The target was haloacid dehalogenase superfamily, subfamily IA, variant 3 with third motif having DD or ED, from Sharpea.

Target sequence: MKGAIFDVDGTLLDSMAIWTKADTIYLARHNIIATEELSRLFFNMTLEKSIAYMHDELHIPDSPALIKHDLLKIVEDFYEHEVELKDHMYDIIQKFKAKHIPMVIATSNTKSIIEKALSRLNVMDDFTYILTCDEAGVDKTTPAIYLKAAYYTNSSPSDTFVFEDALHGASSAKEGGFKVVGVFDDYSKDYKHDLMAIADYYLESDEDYQHFLEDI

Starting minibinder sequence: MDYEALLDELERTDDRDAVFERARAALSDEEWQAFGERVDAAVRAGRLDLDEIFGQAEFEAARAEARRR

Predicted starting complex, target first:
């Protein structure tokens, strides 16, 4: 193998919870305990609709502009100050580094907040490039982002790992001819067996990771 | 606290969090809500754009990908 492409959220970083909890964290500041039903409702709304609901139905006294500012800040602060690497990802990064295998990120997230997280975690310099969906002009429903990321690893798809926790991204990478490393994440577990069926490796247990590290 | 001066500062600053933190510390709850209405009006009027490098579009894109799981 001559290159590695990493998804971030749910793969490299233990970050999936923030996308379901940002609204709940904000409401807790206002002494409102969101039910799981309300948290799921917010997760499926646009940000604009979530803010309107908080202001108009929950009677949050801040203006909509201030609610938005605070919600965005909660997410930024999580990445900058709190998020951790998924278990074993440091060992994988160190193994690829020791083997001189270039590592690149392909993410639907924002480069600036990913850079803040990776810098705090002391792994930023281990990645040659951070390619975002926005920069690439594509999403993860086609192989395009992974093919573009492979430009930065300077490796063919068949010699390049793609690490993904999400079935849709993993399927796209497989379609592009990449070697797929599926990563367990609690927020993707409904599609676990489908992901296992297409992946070249599936990493969940300590033994799965240890076997992978011995093979590479 | 001069709300117009705070709005002018928000328009020109590289660090909006610092301006909001200072305003929140100096303003009563009632004054904070009044300032918030001014901020909201300024955004609607196009005087302020509170979406920075990580803004509403970036949040929506990342959450949309999270929903695909």
């Amino acid at each position: 193998m001559k290159g590695a492409i990493f998804d971030v959220d749910g793969t490299l970083l233990d970050s999936m919870a923030i996308w379901t909890k940002a609204d709940t964290i904000y409401l807790a500041r206002h002494n409102i305990i969101a039910t799981e039903e309300l948290s799921r409702l917010f997760f499926n709304m646009t940000l604009e609709k979530s803010i309107a609901y908080m202001h108009d139905e929950l009677h949050i006294p801040d203006s909509p502009a201030l609610i938005k500012h605070d919600l965005l800040k909660i997410v930024e602060d999580f990445y900058e100050h709190e998020v951790e690497l998924k278990d074993h990802m440091y060992d994988i990064i160190q193994k690829f580094k020791a083997k001189h295998i270039p590592m690149v990120i392909a993410t639907s997230n924002t480069k600036s907040i990913i850079e803040k997280a990776l810098s705090r975690l002391n792994v930023m310099d281990d990645f040659t490039y951070i390619l975002t969906c926005d920069e690439a002009g594509v999403d993860k429903t086609t192989p395009a982002i992974y093919l573009k990321a492979a430009y930065y690893t300077n490796s063919s798809p068949s010699d390049t790992f793609v690490f993904e926790d999400a079935l849709h991204g993993a399927s796209s990478a497989k379609e592009g001819g990449f070697k797929v490393v599926g990563v367990f994440d609690d927020y993707s577990k409904d599609y676990k067996h489908d992901l296992m069926a297409i992946a070249d490796y599936y990493l969940e247990s300590d033994e799965d990771y240890q076997h992978f590290l011995e093979d590479i | 606290m001069d709300y117009e001066a705070l709005l002018d500062e928000l328009e020109r600053t590289d660090d909006r969090d610092a301006v909001f933190e200072r305003a929140r510390a100096a303003l009563s709850d009632e004054e904070w809500q009044a300032f918030g209405e001014r901020v909201d009006a300024a955004v609607r009027a196009g005087r302020l754009d509170l979406d920075e490098i990580f803004g509403q579009a970036e949040f929506e894109a990342a959450r949309a990908e999270a929903r695909r799981r």

All structures and binding effects described here were predicted by computation, not measured.

The first round combined the binder mutations V19F, Q33N, L50W and E65R. Val19 had no steady partner, while Gln33 lay against target Pro61, Leu50 against Ala65, and Glu65 against Ser108 and His168. The variant was predicted to bind far more weakly than the starting design, which remained the reference. It could not be placed reliably, leaving the cause unclear.

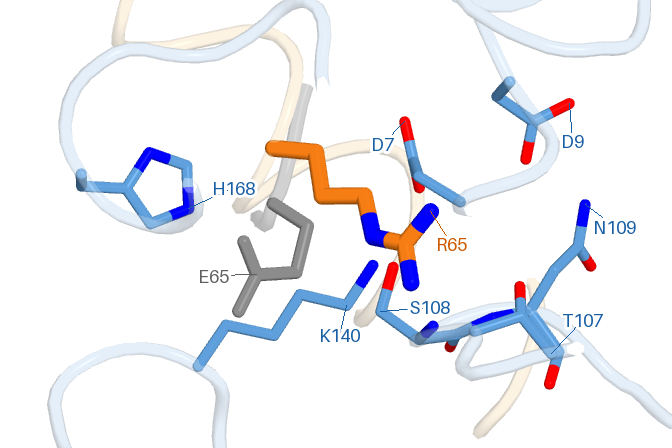
E65R overlaid on the earlier pose, with the old side chain gray, the new one orange and target residues, including Asp7, Asp9 and Ser108, blue. The close-ups each come from a single predicted structure, whose polar contacts are dashed; the text counts only contacts that most of the models share.

Round 2 introduced G55N, A62M and E65R. The binder's loop residue Gly55 grazed target Leu72; in helix 5, Ala62 touched Trp19 and Glu65 hydrogen-bonded to His168. The combination was computed to be favorable and became the reference. In a shifted pose, Asn55 hydrogen-bonded to target Asp134, Met62 nestled among Asp9, Met16, Trp19 and Asn109, and Arg65 formed a salt bridge with Asp165. Fuller packing and a positive charge in an acidic pocket plausibly helped.

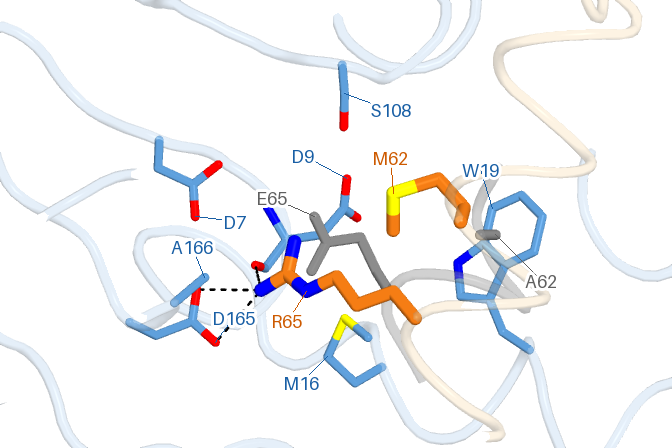
E65R and A62M near target Asp9, Trp19 and Asp165, with the old binder laid onto the new pose.

Round 3 tried F20E, Q56I and E60Y. Binder Phe20 rested on target Leu66, Gln56 hydrogen-bonded to Lys68, and Glu60 brushed Leu47. This variant greatly underperformed in silico and gave no dependable pose. Placing a charge against leucine or losing the hydrogen bond may have contributed.

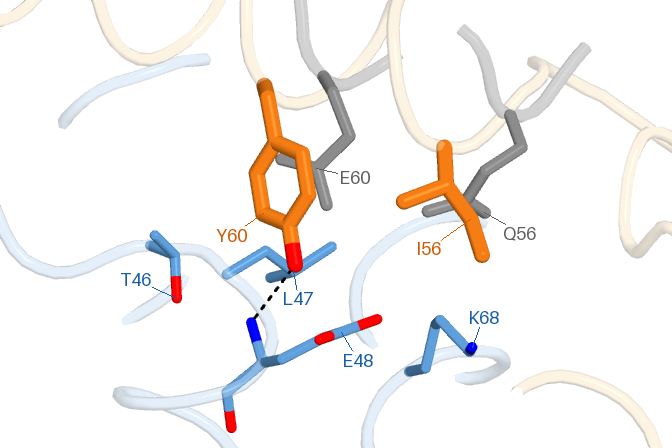
E60Y and Q56I beside target Thr46, Leu47, Glu48 and Lys68.

In round 4 the mutations were R16P, D17M, Q56E and E58A. In binder helix 2, Arg16 had no lasting contact, and Asp17 hydrogen-bonded to target His69 near Asp70. In helix 5, Gln56 bonded to target Lys68, and Glu58 to Thr110 near Asp134. Predicted to bind more tightly, this design became the reference. Met17 packed against target His69, Leu72 and Lys73, Glu56 formed a salt bridge with Lys68, and Pro16 and Ala58 made little or no contact. The set probably helped by removing acids from beside target acids and adding one beside a lysine.

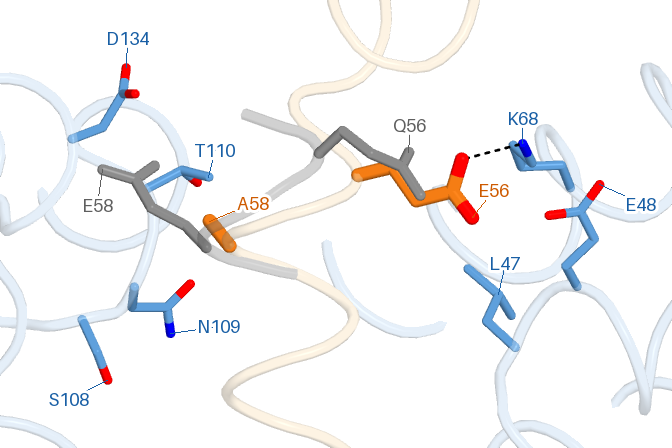
E58A and Q56E with target Leu47, Lys68, Thr110 and Asp134.

Round 5 made only E37M, in binder helix 3, where the glutamate skimmed target Ser63. The change was computed to be strongly unfavorable. No reliable pose emerged, and so faint an original contact did not explain the loss.

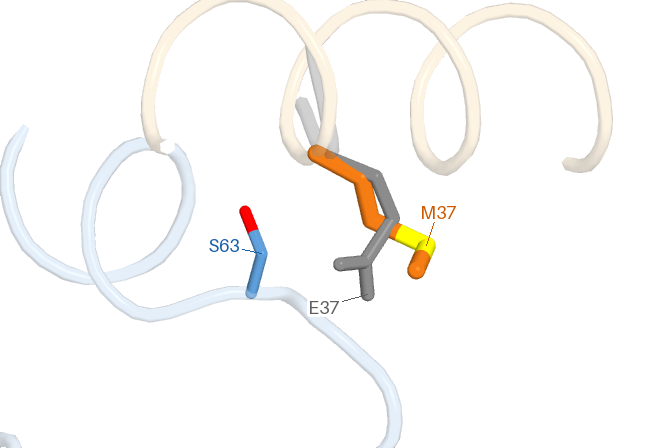
E37M near target Ser63, overlaid on the earlier pose.

Round 6 brought together G36N, F54Q, F59M and R65H. The backbone of binder Gly36 bonded to target Ser63, Phe54 lay on Lys68 and Leu72, Phe59 sat among Trp19, Leu47, Leu72 and Val75, and Arg65 paired with Asp7 and Asp165. Predicted binding was far weaker, and the placement was uncertain. Losing aromatic packing together with salt bridges was a likely cause, though no single mutation could be blamed.

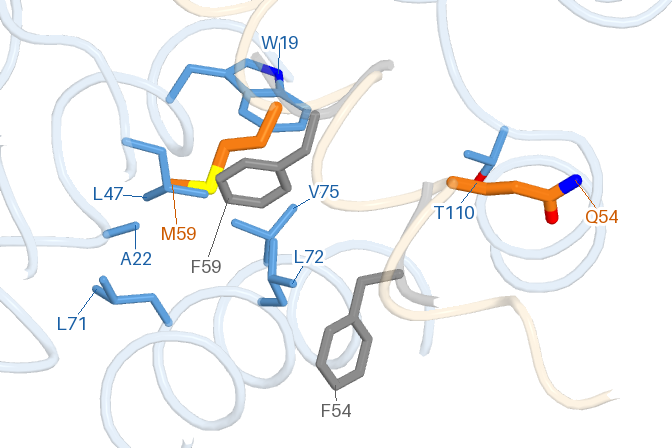
F59M and F54Q with target Trp19, Leu47, Leu72 and Val75.

Round 7 tested L50S in binder helix 4, where leucine had touched target Ala65. The variant outperformed the reference by a wide margin in silico and replaced it. Ser50 hydrogen-bonded to target Lys68, while binder Phe54 gained contact with Ala65. A small polar side chain apparently suited the lysine and may have left room for the aromatic ring.

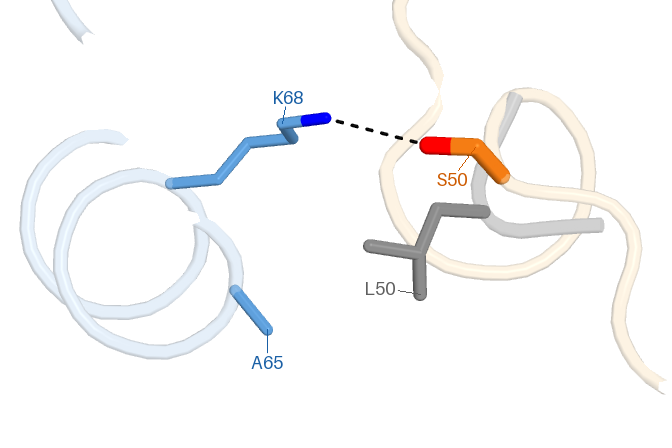
L50S beside target Ala65 and Lys68.

Round 8 applied G36L, F54L, F59N and M62R. Binder Gly36 bonded to target Ser63, Phe54 covered Ala65, Lys68 and His69, and Phe59 and Met62 both pressed on Trp19. The set was computed to be highly unfavorable, with no trustworthy model of the complex. Polar and charged replacements probably suited the hydrophobic surface around Trp19 poorly.

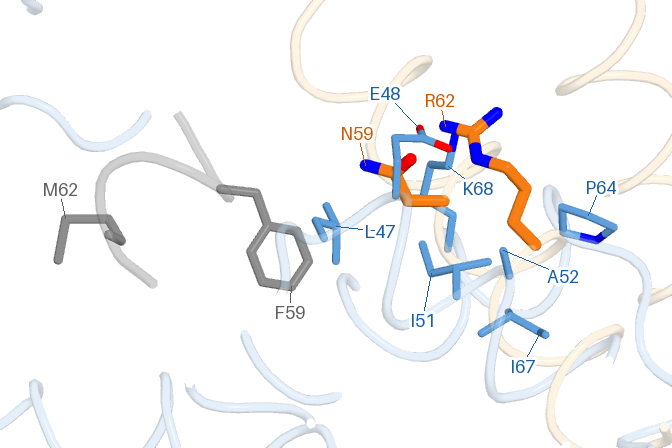
M62R and F59N overlaid on the earlier pose, with target Leu47, Glu48, Ile51 and Lys68.

In round 9, F54D alone replaced the binder ring lying across target Ala65, Lys68 and His69. The variant was predicted to bind much more weakly. Asp54 made a salt bridge with Lys68 but no longer reached Ala65 or His69, and binder Ser50 lost its hydrogen bond. The new ion pair seemingly could not repay the lost packing and the disturbance around the lysine.

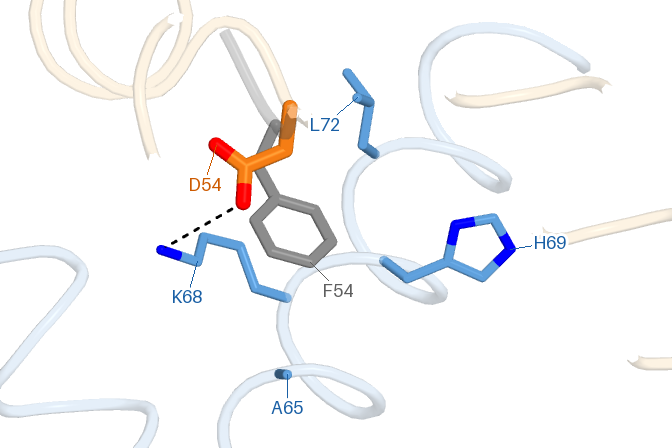
F54D with target Ala65, Lys68, His69 and Leu72.

Round 10 combined E37A, S50L and A66E. Binder Glu37 lightly touched target Ser63, Ser50 bonded to Lys68, and Ala66 rested on Trp19. The design underperformed severely in silico. Ala37 still only grazed the target, Leu50 traded the hydrogen bond for packing, and Glu66 met target Phe43 and Tyr187 instead of Trp19. Reversing the mutation of round 7 probably accounted for at least part of the loss.

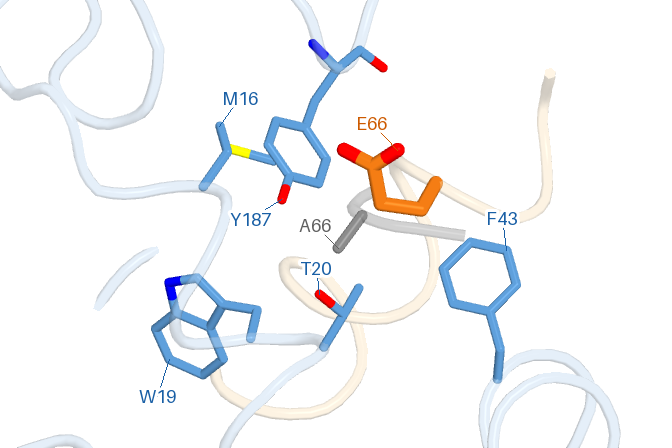
A66E among target Trp19, Phe43 and Tyr187.

Round 11 introduced M17E, F54I, E56F and A66E. Binder Met17 lay along target His69, Leu72, Lys73 and Glu76, Phe54 and Glu56 both engaged Lys68, and Ala66 touched Trp19. Much weaker binding was predicted, and the pose was unresolved. Possible reasons included an acid near target Glu76 and the removal of both a ring and a salt bridge from Lys68.

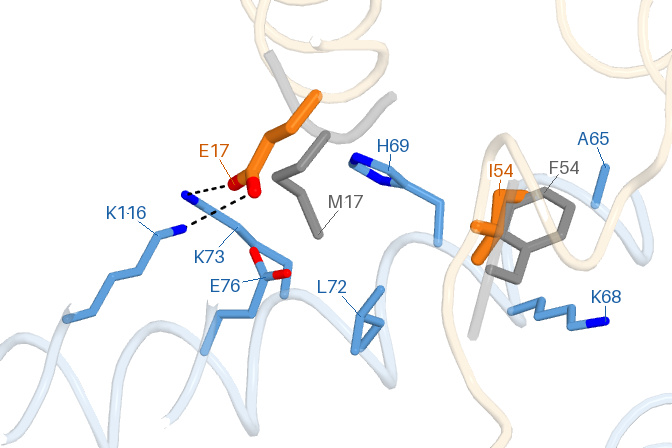
F54I and M17E with target Lys68, His69, Lys73 and Glu76.

Round 12 examined M17S, shortening the binder side chain that spanned target His69, Leu72, Lys73 and Glu76. The mutation was computed to be roughly neutral and was not kept. Ser17 hydrogen-bonded to Glu76, and binder Phe20 regained contact with target Leu66. These gains may have offset the methionine's packing, suggesting that bulk was optional here.

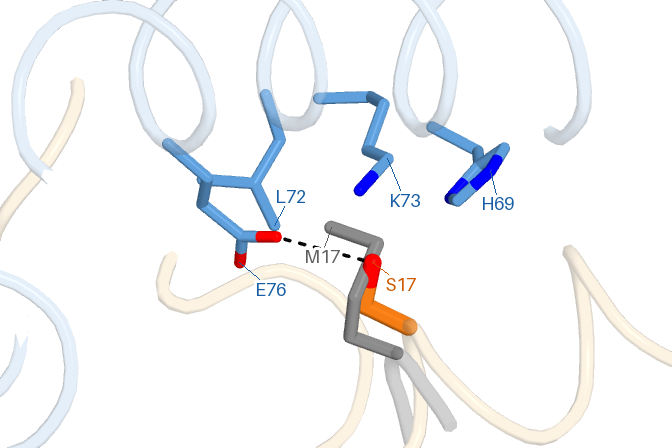
M17S beside target His69, Leu72, Lys73 and Glu76.

Round 13 placed R63T, A66Y and R67Y in binder helix 5. Arg63 paired with target Asp23 and bonded to the Met45 backbone, Ala66 touched Trp19, and Arg67 bonded to the backbones of Phe43 and Met45. The variant was predicted to bind more weakly. Thr63, Tyr66 and Tyr67 lay against target Trp19, Tyr187 and Phe43, respectively, and binder Arg65 lost its bridge to Asp7. Packing appeared to be a poor substitute for the arginines' polar bonds.

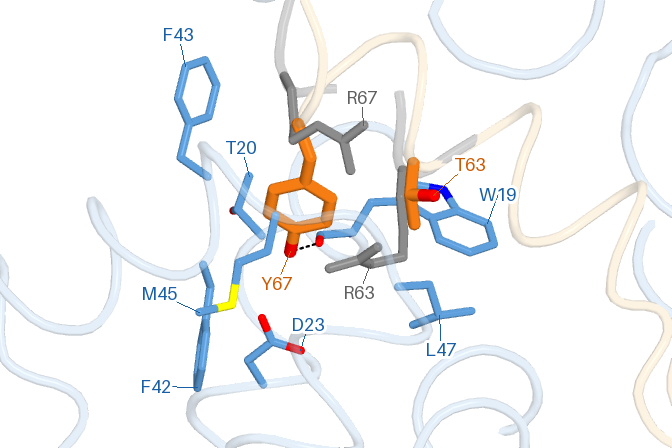
R67Y and R63T with target Trp19, Asp23, Phe43 and Met45.

In round 14, R69M changed the binder's terminal residue, which leaned on target Tyr187. Predicted binding was essentially unchanged, and the reference stood. Met69 only brushed target Phe43, implying that this loop position contributed little.

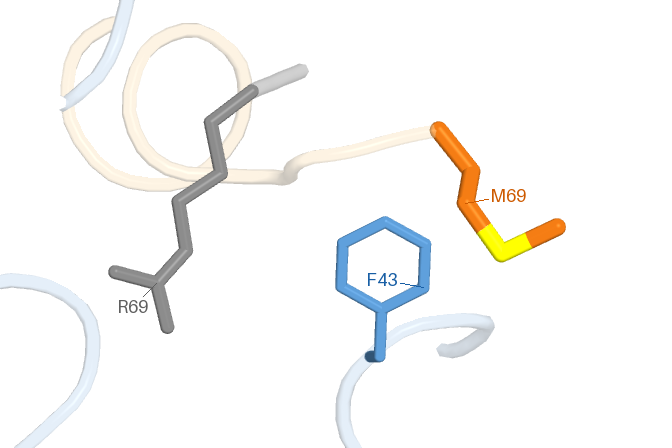
R69M near target Phe43, with the old binder laid onto the new pose.

Round 15 tried F20N, D40I and F59I. Binder Phe20 touched target His69, Asp40 hydrogen-bonded to Ser63 and the Ala65 backbone, and Phe59 sat among Trp19, Leu47, Leu71, Leu72 and Val75. The combination was computed to be very unfavorable and yielded no convincing pose. Isoleucine could supply neither the aspartate's hydrogen bonds nor the ring's broad surface, and either deficit may have mattered.

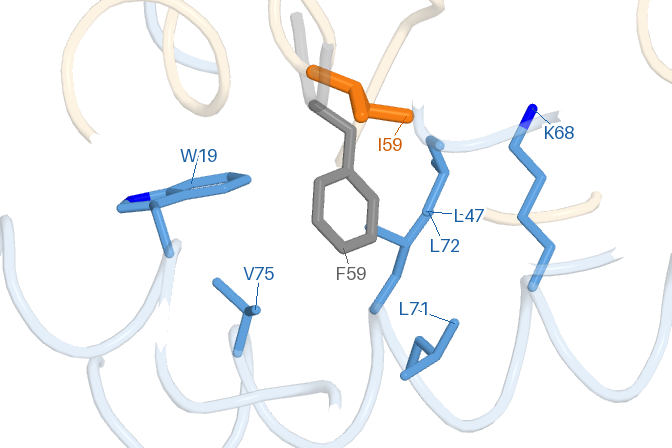
F59I among target Trp19, Leu47, Leu71, Leu72 and Val75.

Round 16 made E21T, E60L and R67F. Binder Glu21 hydrogen-bonded to target His69, Glu60 to the Leu47 backbone, and Arg67 to the backbones of Phe43 and Met45. The variant underperformed in silico. Thr21 scarcely reached target Lys73, Leu60 rested on Leu47, and Phe67 lay against Thr20 and Phe43. Exchanging hydrogen bonds for nonpolar contact again seemed costly.

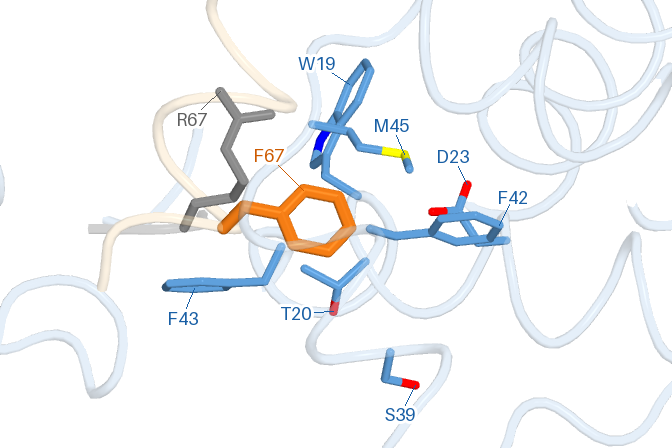
R67F with target Thr20, Phe43 and Met45.

The best design overall came from round 7 and was predicted to bind far more tightly than the start. It carried R16P, D17M, L50S, G55N, Q56E, E58A, A62M and E65R.

Final sequence: MDYEALLDELERTDDPMAVFERARAALSDEEWQAFGERVDAAVRAGRLDSDEIFNEAAFEAMRARARRR

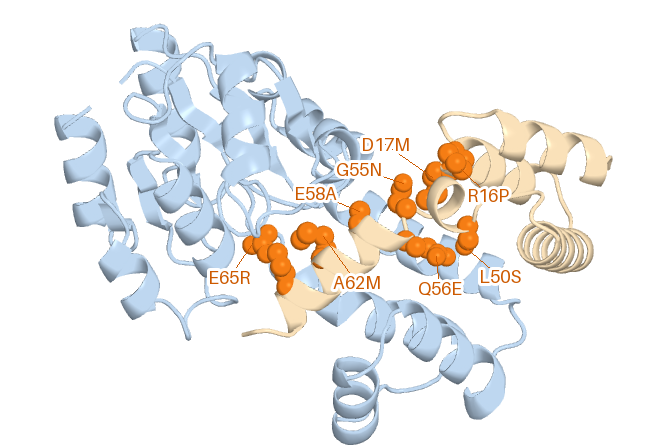
The final complex, with the target pale blue, the binder pale orange and side chains that differ from the start as orange spheres.

The predictions favored a binder with hydrophobic anchors bordered by well-matched polar groups. The clearest evidence, from single mutations, concerned the target helix bearing Ala65, Lys68 and His69. There, binder position 50 did better with a small hydrogen-bonding serine than with leucine, and position 54 with an aromatic ring than with an acid.

The other preferences were inferred from contacts and grouped mutations. Binder Phe59 and Met62 supplied large nonpolar side chains around target Trp19, with a small Ala66 alongside. Arginines at binder positions 63, 65 and 67 met target Asp23, the Asp7 and Asp165 pocket, and the Phe43 and Met45 backbones, respectively. Binder acids suited places with a donor or positive partner: Asp40 at target Ser63, Glu56 at Lys68, and Glu60 at the Leu47 backbone.

The predictions disfavored variants that made the anchors polar or replaced these bonding residues with hydrophobic ones, and suggested keeping acids away from binder positions 17 and 58, near target carboxylates. Serine at 17 and methionine at 69 were tolerated, whereas binder Glu37 was best retained, for reasons its contacts did not reveal.